The binder covers a largely helical surface of a DinB family protein from Actinocatenispora, where tryptophans and histidines lie among aliphatic and charged side chains. A structure prediction model supplies every structure and binding outcome here, and none is measured.

Target sequence: MTNDKIASEQQLLVRFLAGQREAYRQAVSGLDEEQARSVPSASALSLSVLIKHCIDGERTMINRIAGAEEAADPVAKWQAGWQLTDADTVPALLAKWEEVGRRTEQVLLAEPDLDRVVDIPANVRQWLPNDTAYTVRWLVLHSIEELSRHAGHADVIRESIDGAVGHGVKQQPGAAWG

Starting binder, a 69-residue minibinder: SSLFSDLLSMDDDDLRRMMRQFIRFFFGDGFSFQSAVDKQLDKVDDDDDDDELPELFRELARFFAFFGS

Predicted starting complex, target first:
């Protein structure tokens, strides 16, 4: 008899990724396009460009796990991912992230071996520490780590735009922990 | 101007600092990434100014592109 409350590691990873995507949806909620594109901090980040970057990052991670062909000019594609076009509206970006998220779920839930080592070209490998194997698990955990770091940036950006009304870093009154 | 043309105008110390800051921004400090970056940066001779450090940054951009960072 199986216990339906015990999630596989793949299911847990999918849940953590979905939680990260939801944090950004909440951070941009209720803003108009000018607010979402504004750069209120010294970091040169807007919520819109940060969301676009995170979408491209998740798609890239899944492409590496699934073995998809690399772009012909990956540096140019990466640079373009930091540039907003007129088509990159908040609704369009959030809809694109939902689509990427559905593909992430399909790929990760079908992956039979999270310890499978991902093929990394030598010119990329030279920048990586030698102290761990770069597995499917590693790539997903790193993606969650990066998304969490940038979700914190998103919360501070949102607070800088409108004083964090209902969307600040601390959504609890007076932080119960003190 | 392009990202690379802006970088070519930077002081070598500023460029090294920016490369370390990019790694921290995308990968954090929690693993040996700063040591790995420092190992690559330490290979570049300060006395040989021709394109070595900007070329290293182009290689780093390829690394970021691979991970989508």
């Amino acid at each position: 008899m199986t216990n339906d409350k015990i999630a596989s590691e793949q299911q847990l990873l999918v849940r953590f990724l979905a939680g990260q995507r939801e944090a950004y949806r909440q951070a941009v909620s209720g803003l108009d396009e000018e607010q979402a594109r504004s750069v209120p901090s010294a970091s040169a980040l807007s919520l819109s460009v940060l969301i676009k970057h995170c979408i491209d990052g998740e798609r890239t991670m899944i492409n590496r796990i699934a073995g998809a062909e690399e772009a012909a000019d990956p540096v140019a594609k990466w640079q373009a991912g930091w540039q907003l076009t007129d088509a990159d509206t908040v609704p369009a970006l959030l809809a694109k992230w939902e689509e990427v998220g559905r593909r992430t779920e399909q790929v990760l839930l079908a992956e039979p071996d999270l310890d499978r080592v991902v093929d990394i070209p030598a010119n990329v490998r030279q920048w990586l520490p030698n102290d761990t194997a770069y597995t499917v698990r590693w790539l997903v955990l790193h993606s969650i780590e990066e998304l969490s770091r940038h979700a914190g940036h998103a919360d501070v950006i949102r607070e800088s735009i409108d004083g964090a009304v209902g969307h600040g870093v601390k959504q609890q009154p007076g932080a119960a922990w003190g | 101007s392009s990202l690379f043309s802006d970088l070519l105008s930077m002081d070598d110390d500023d460029l090294r600092r920016m490369m370390r800051q990019f790694i921290r921004f995308f990968f954090g400090d929690g693993f040996s990434f700063q040591s790995a970056v420092d190992k690559q940066l330490d290979k570049v001779d300060d006395d040989d100014d021709d394109d070595e450090l900007p070329e290293l940054f182009r290689e780093l951009a390829r690394f970021f592109a691979f991970f989508g960072s």

Each variant mutates the binder and is compared with the parent sequence, the best design up to that point.

## Variant 1

What follows from F66L+F67S in helix 4?

Prediction: Binding is greatly reduced. In the parent, binder F66 rests against target R64, I120, P121 and V124, while F67 meets target V124, L128 and W138. The model cannot place the variant reliably, perhaps because leucine and the small, polar serine leave this mostly hydrophobic surface underfilled.

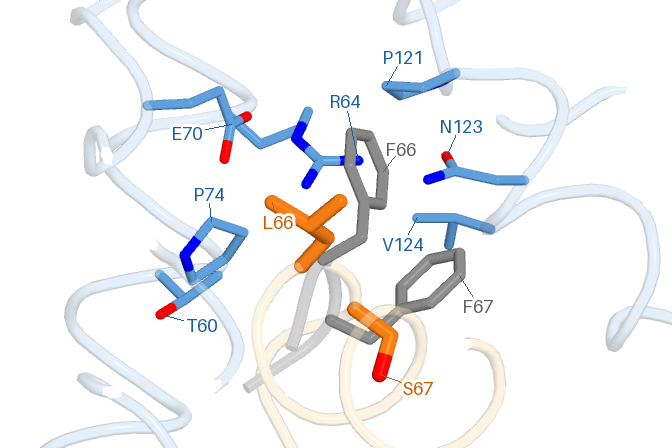
F66L+F67S near target R64, P121 and V124, with old side chains gray, new ones orange and target residues blue. Only one of the repeated predictions is pictured each time, with dashes for its possible hydrogen bonds; the text follows the consensus of the predictions, so the two can differ.

## Variant 2

How does F26Q+R62I fare?

Prediction: Binding is essentially unchanged, and the parent stays. In helix 2, F26 lies against target H53, W82 and H150. Glutamine instead hydrogen-bonds to both histidines, which may compensate for the missing ring. In helix 4, isoleucine only grazes target V75, where R62 packed.

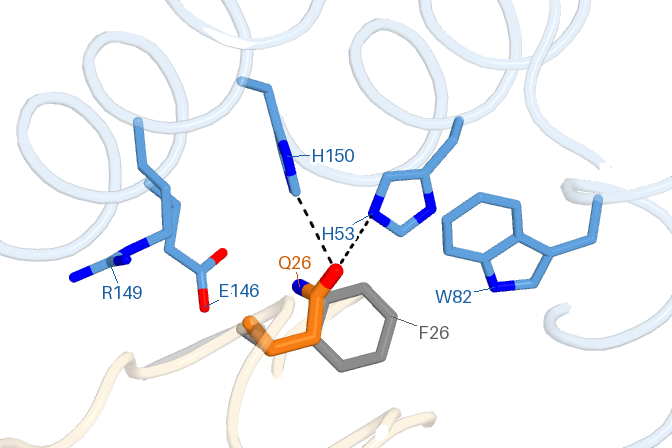
F26Q beside target H53, W82 and H150.

## Variant 3

What does E59Q+F64L do in helix 4?

Prediction: Binding is improved, and both mutations are carried forward. Q59 keeps glutamate's hydrogen bond to target Q126 and its contact with W127, without the charge. L64, like phenylalanine, leans on target W78. Binder F26, A36 and F66 gain contacts, but the mutated sites themselves offer no clear explanation.

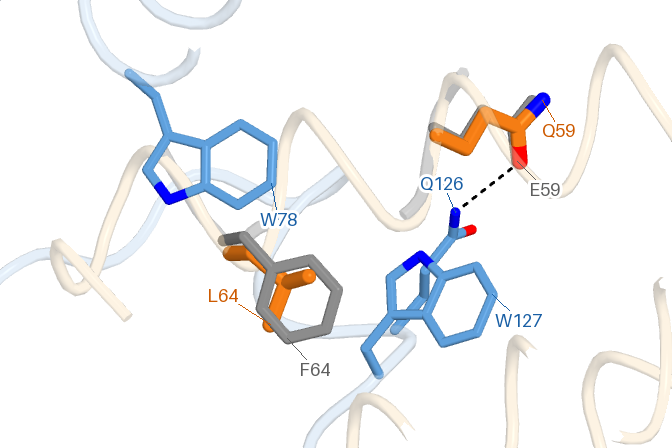
E59Q+F64L with target W78, Q126 and W127.

## Variant 4

What happens with F25V+F33L+F66L?

Prediction: The calculation strongly disfavors it and finds no dependable binding arrangement. Smaller aliphatic groups replace F25 against target L45, H150 and H153, F33 against target P129 and W138, and F66 against the patch around target V124. Hydrophobicity alone may not substitute for these broad rings.

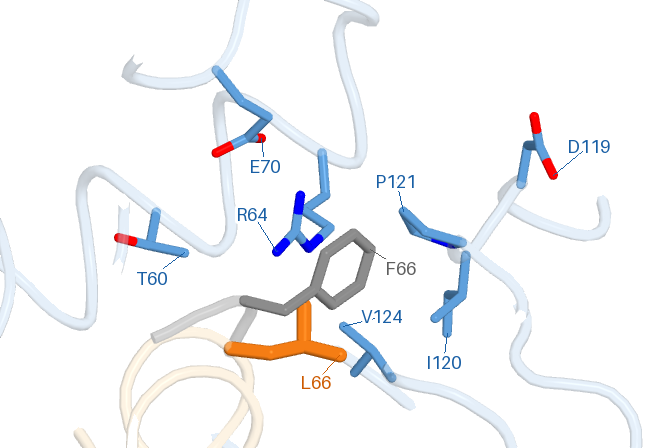
F66L near target R64, I120, P121 and V124.

## Variant 5

What is the effect of F27W+L56E+F63W+F66W?

Prediction: Affinity is expected to fall sharply, and the binder's position becomes uncertain. In the parent, F27 touches target H142, L56 and F63 meet target W127, and F63 and F66 share target V124. Tryptophans could crowd these sites, while glutamate brings charge to a nonpolar contact.

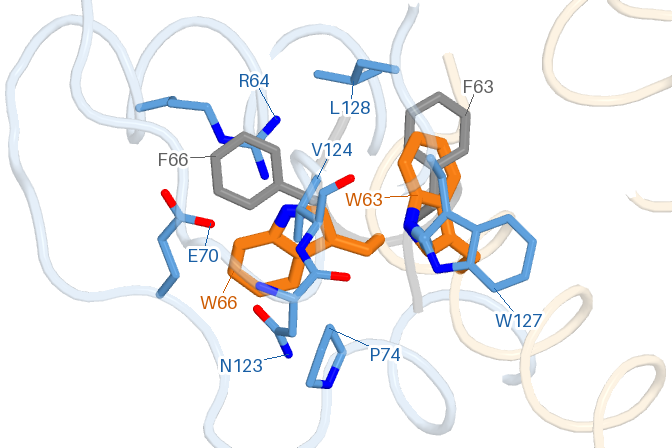
F66W+F63W near target R64, V124, W127 and L128.

## Variant 6

How does the calculation judge S32G+A36V+Q40K+F66Q?

Prediction: It favors this variant, which becomes the parent. Q66 retains the backbone hydrogen bond to target R64 and the contact with V124, and adds hydrogen bonds to target E70 and N123. An amide may suit this polar rim.

In helix 3, V36 reaches target W127 as well as P129, and K40, like glutamine, bonds to target Q126 while lying along W127. The loop mutation S32G gives up a hydrogen bond to target D131. No single mutation can be credited.

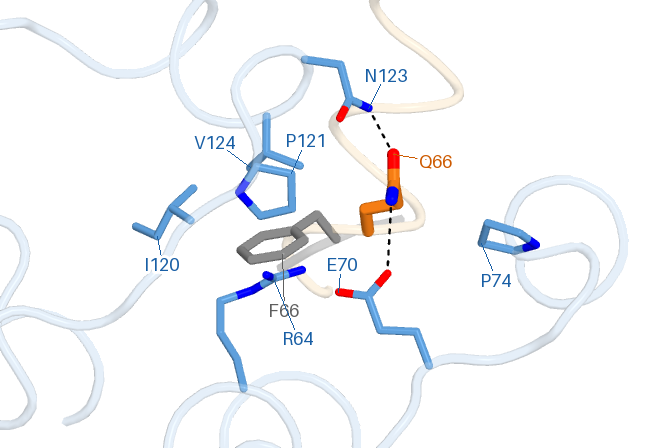
F66Q among target R64, E70, N123 and V124.

## Variant 7

What comes of K40I+L56V+R62N+Q66I?

Prediction: Binding is much reduced, with no trustworthy model of the complex. Isoleucine side chains cannot supply the hydrogen bonds that K40 makes to target Q126, or Q66 to target E70 and N123. The other mutations shorten side chains resting on target W127 and V75. Any of these changes could contribute.

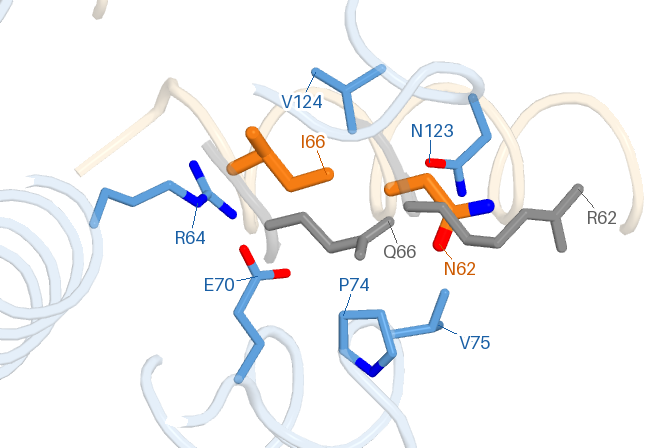
Q66I+R62N near target E70, V75 and N123.

## Variant 8

What does F25Y+F33A+V36I+F67W bring?

Prediction: A large drop in affinity is expected. Y25 keeps phenylalanine's neighbors, I36 adds target L128, and W67 adds target I120. A33, however, loses the ring's packing against target L128, P129 and W138. That gap is a plausible cause, although the larger side chains could also introduce strain.

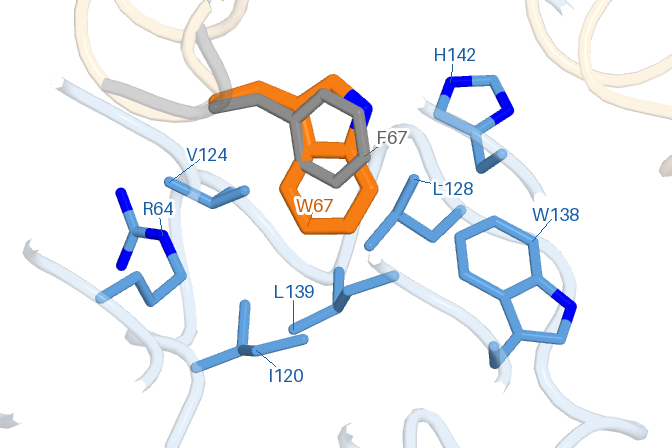
F67W among target I120, V124, L128 and W138.

## Variant 9

What happens under F31G+A65G+G68A?

Prediction: Binding is reduced. Removing the loop's F31 ring ends its contact with target E145. G65 trades alanine's packing on target P74, V75 and W78 for a backbone hydrogen bond to K77. A68, like glycine, only skims target G57 and E146. Lost packing or altered backbone flexibility may be responsible.

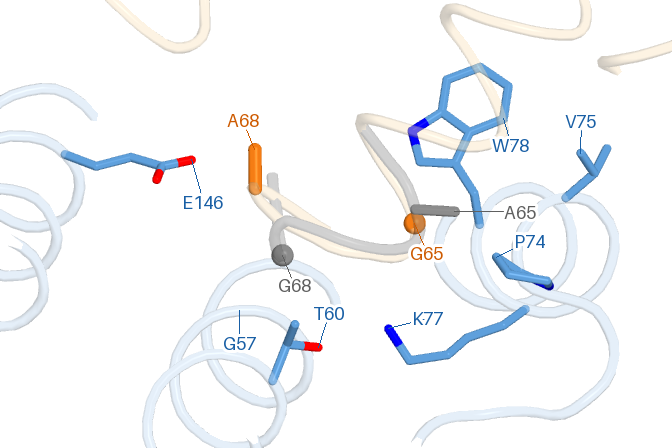
A65G+G68A near target G57, P74, W78 and E146.

## Variant 10

How does A61V+A65G+S69M compare?

Prediction: Binding stays about level, so the parent is retained. G65 makes the same trade as before, but V61 now packs against target V75 and W78, where alanine scarcely reached V75. At the binder's C-terminus, methionine replaces serine's hydrogen bond to target E146 with packing. Gains and losses may cancel.

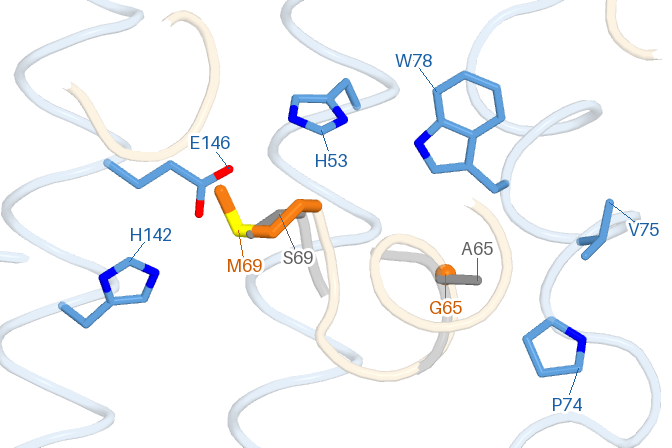
S69M+A65G near target P74, W78 and E146.

## Variant 11

What results from S5E+M18A+F33Y+A65G?

Prediction: The calculation disfavors it. Binder positions 5 and 18 have no lasting target contact before or after. Y33 keeps target L128 and P129 but loses W138, suggesting that a hydroxyl fits poorly here. G65 also sheds its packing again, so the cause remains uncertain.

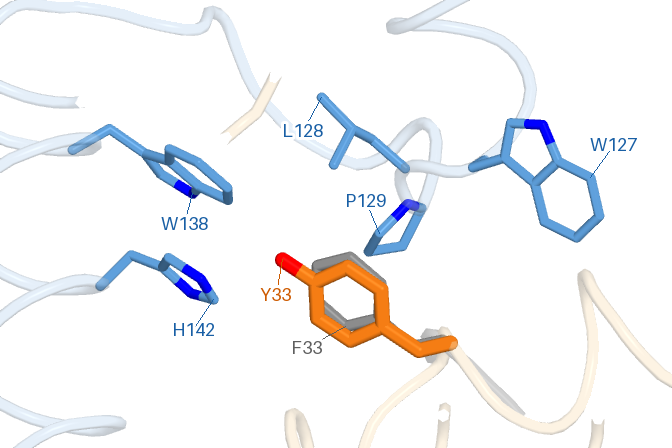
F33Y beside target L128, P129 and W138.

## Variant 12

What is the outcome of K40N+Q59F+F63L+A65Y?

Prediction: Binding is greatly reduced, and the model settles on no convincing placement. K40, Q59 and F63 all touch target W127 in the parent, so much of its surroundings changes at once. Tyrosine may also be too bulky for alanine's place against target P74, V75 and W78.

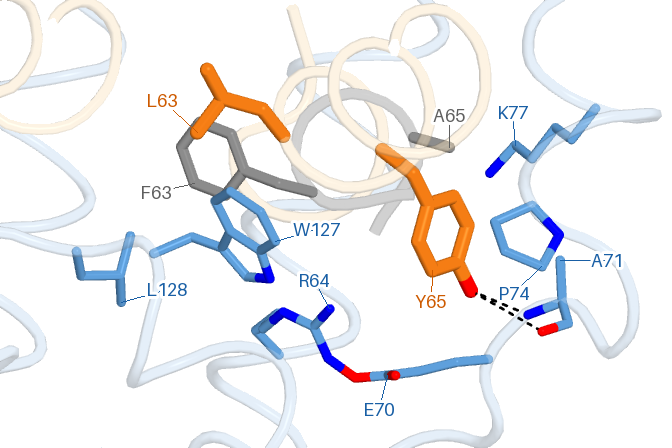
A65Y+F63L near target P74, K77, W127 and L128.

## Variant 13

What does G68A+S69M do at the C-terminus?

Prediction: It is expected to reduce affinity. A68 remains marginal at the interface. M69 exchanges serine's backbone bond to target W78 for bonds to H53 and E146, and packs around target G57 and L147, while binder F67 loses target H142. S69M appeared in a neutral variant and G68A in another disfavored one, hinting that the tail benefits from glycine's flexibility.

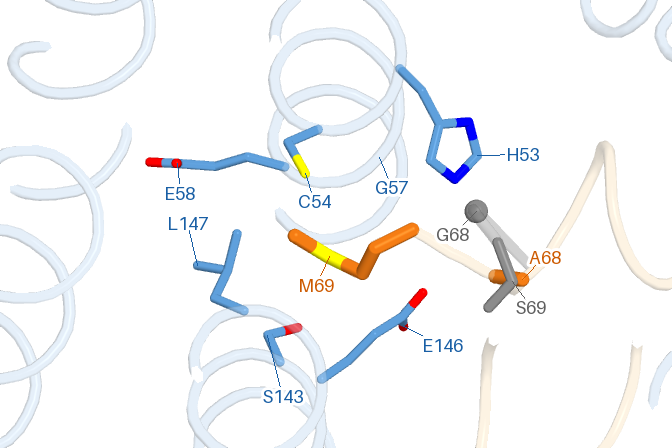
S69M+G68A near target H53, G57, E146 and L147.

## Variant 14

Where does F4Y+A61V+R62A lead?

Prediction: Binding is improved, and all three mutations pass into the parent. In helix 1, F4 lay against target Q79, whereas Y4 meets V75 and forms a backbone hydrogen bond to Q79. V61 again reaches target V75 and W78, and A62 touches target P74 instead of arginine's V75. Closer nonpolar packing may explain the gain, even though binder L64 loses target W78.

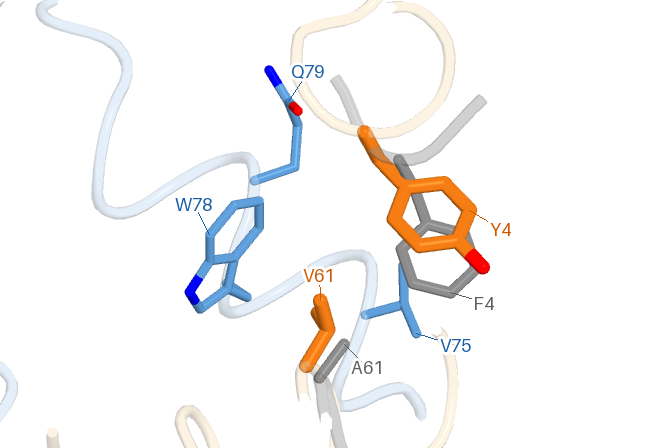
F4Y+A61V with target V75, W78 and Q79.

## Variant 15

How does F25R+G28Q perform?

Prediction: The calculation strongly disfavors it. R25 forms a backbone hydrogen bond to target R149 but abandons the ring's contacts with L45, H150 and H153. Q28 packs against target E145, where the loop glycine only brushed R149. Lost aromatic packing and added positive charge near target R149 are plausible causes.

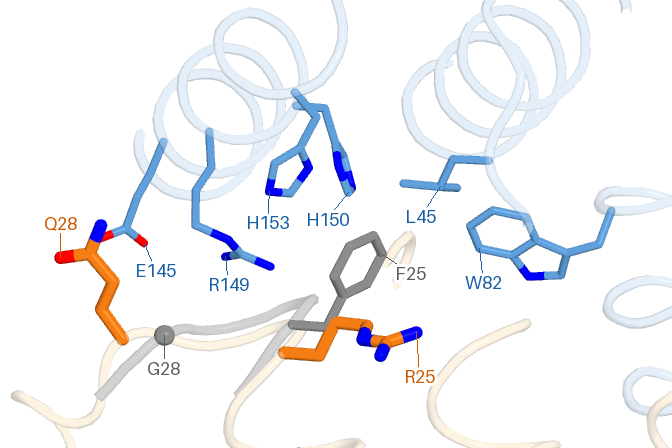
F25R+G28Q near target L45, E145, R149, H150 and H153.

## The resulting design

Variant 14 is the best overall, with a confidently modelled interface and predicted binding greatly improved over the start. It carries F4Y+S32G+A36V+Q40K+E59Q+A61V+R62A+F64L+F66Q.

Final binder: SSLYSDLLSMDDDDLRRMMRQFIRFFFGDGFGFQSVVDKKLDKVDDDDDDDELPELFRQLVAFLAQFGS

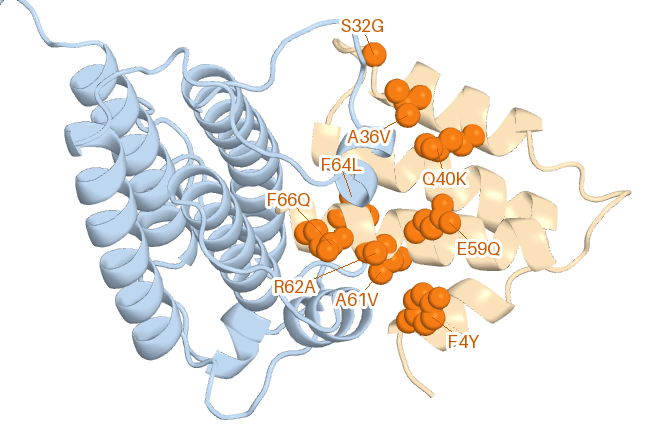
The final complex, with the target pale blue, the binder pale orange and side chains that differ from the start as orange spheres.

## What this target wants

The predictions favor keeping phenylalanine at binder position 25 against target L45, H150 and H153, and at 33, 63 and 67 against the hydrophobic patch formed by target V124, W127, L128, P129 and W138. Every variant altering these is disfavored, although always with other mutations present.

Around target W127, they favor nonpolar side chains at binder 36, 37, 56 and 60, flanked by K40 and Q59. Around target P74, V75 and W78, they favor Y4 with compact V61, A62 and A65. Hydrogen-bonding groups suit binder 66, facing target E70 and N123, and appear tolerated at 26, facing target H53 and H150.

The calculations argue against combinations that shrink the core phenylalanines or enlarge them to tryptophan, put charge at binder 25 or 56, add bulk at 65, or replace G68.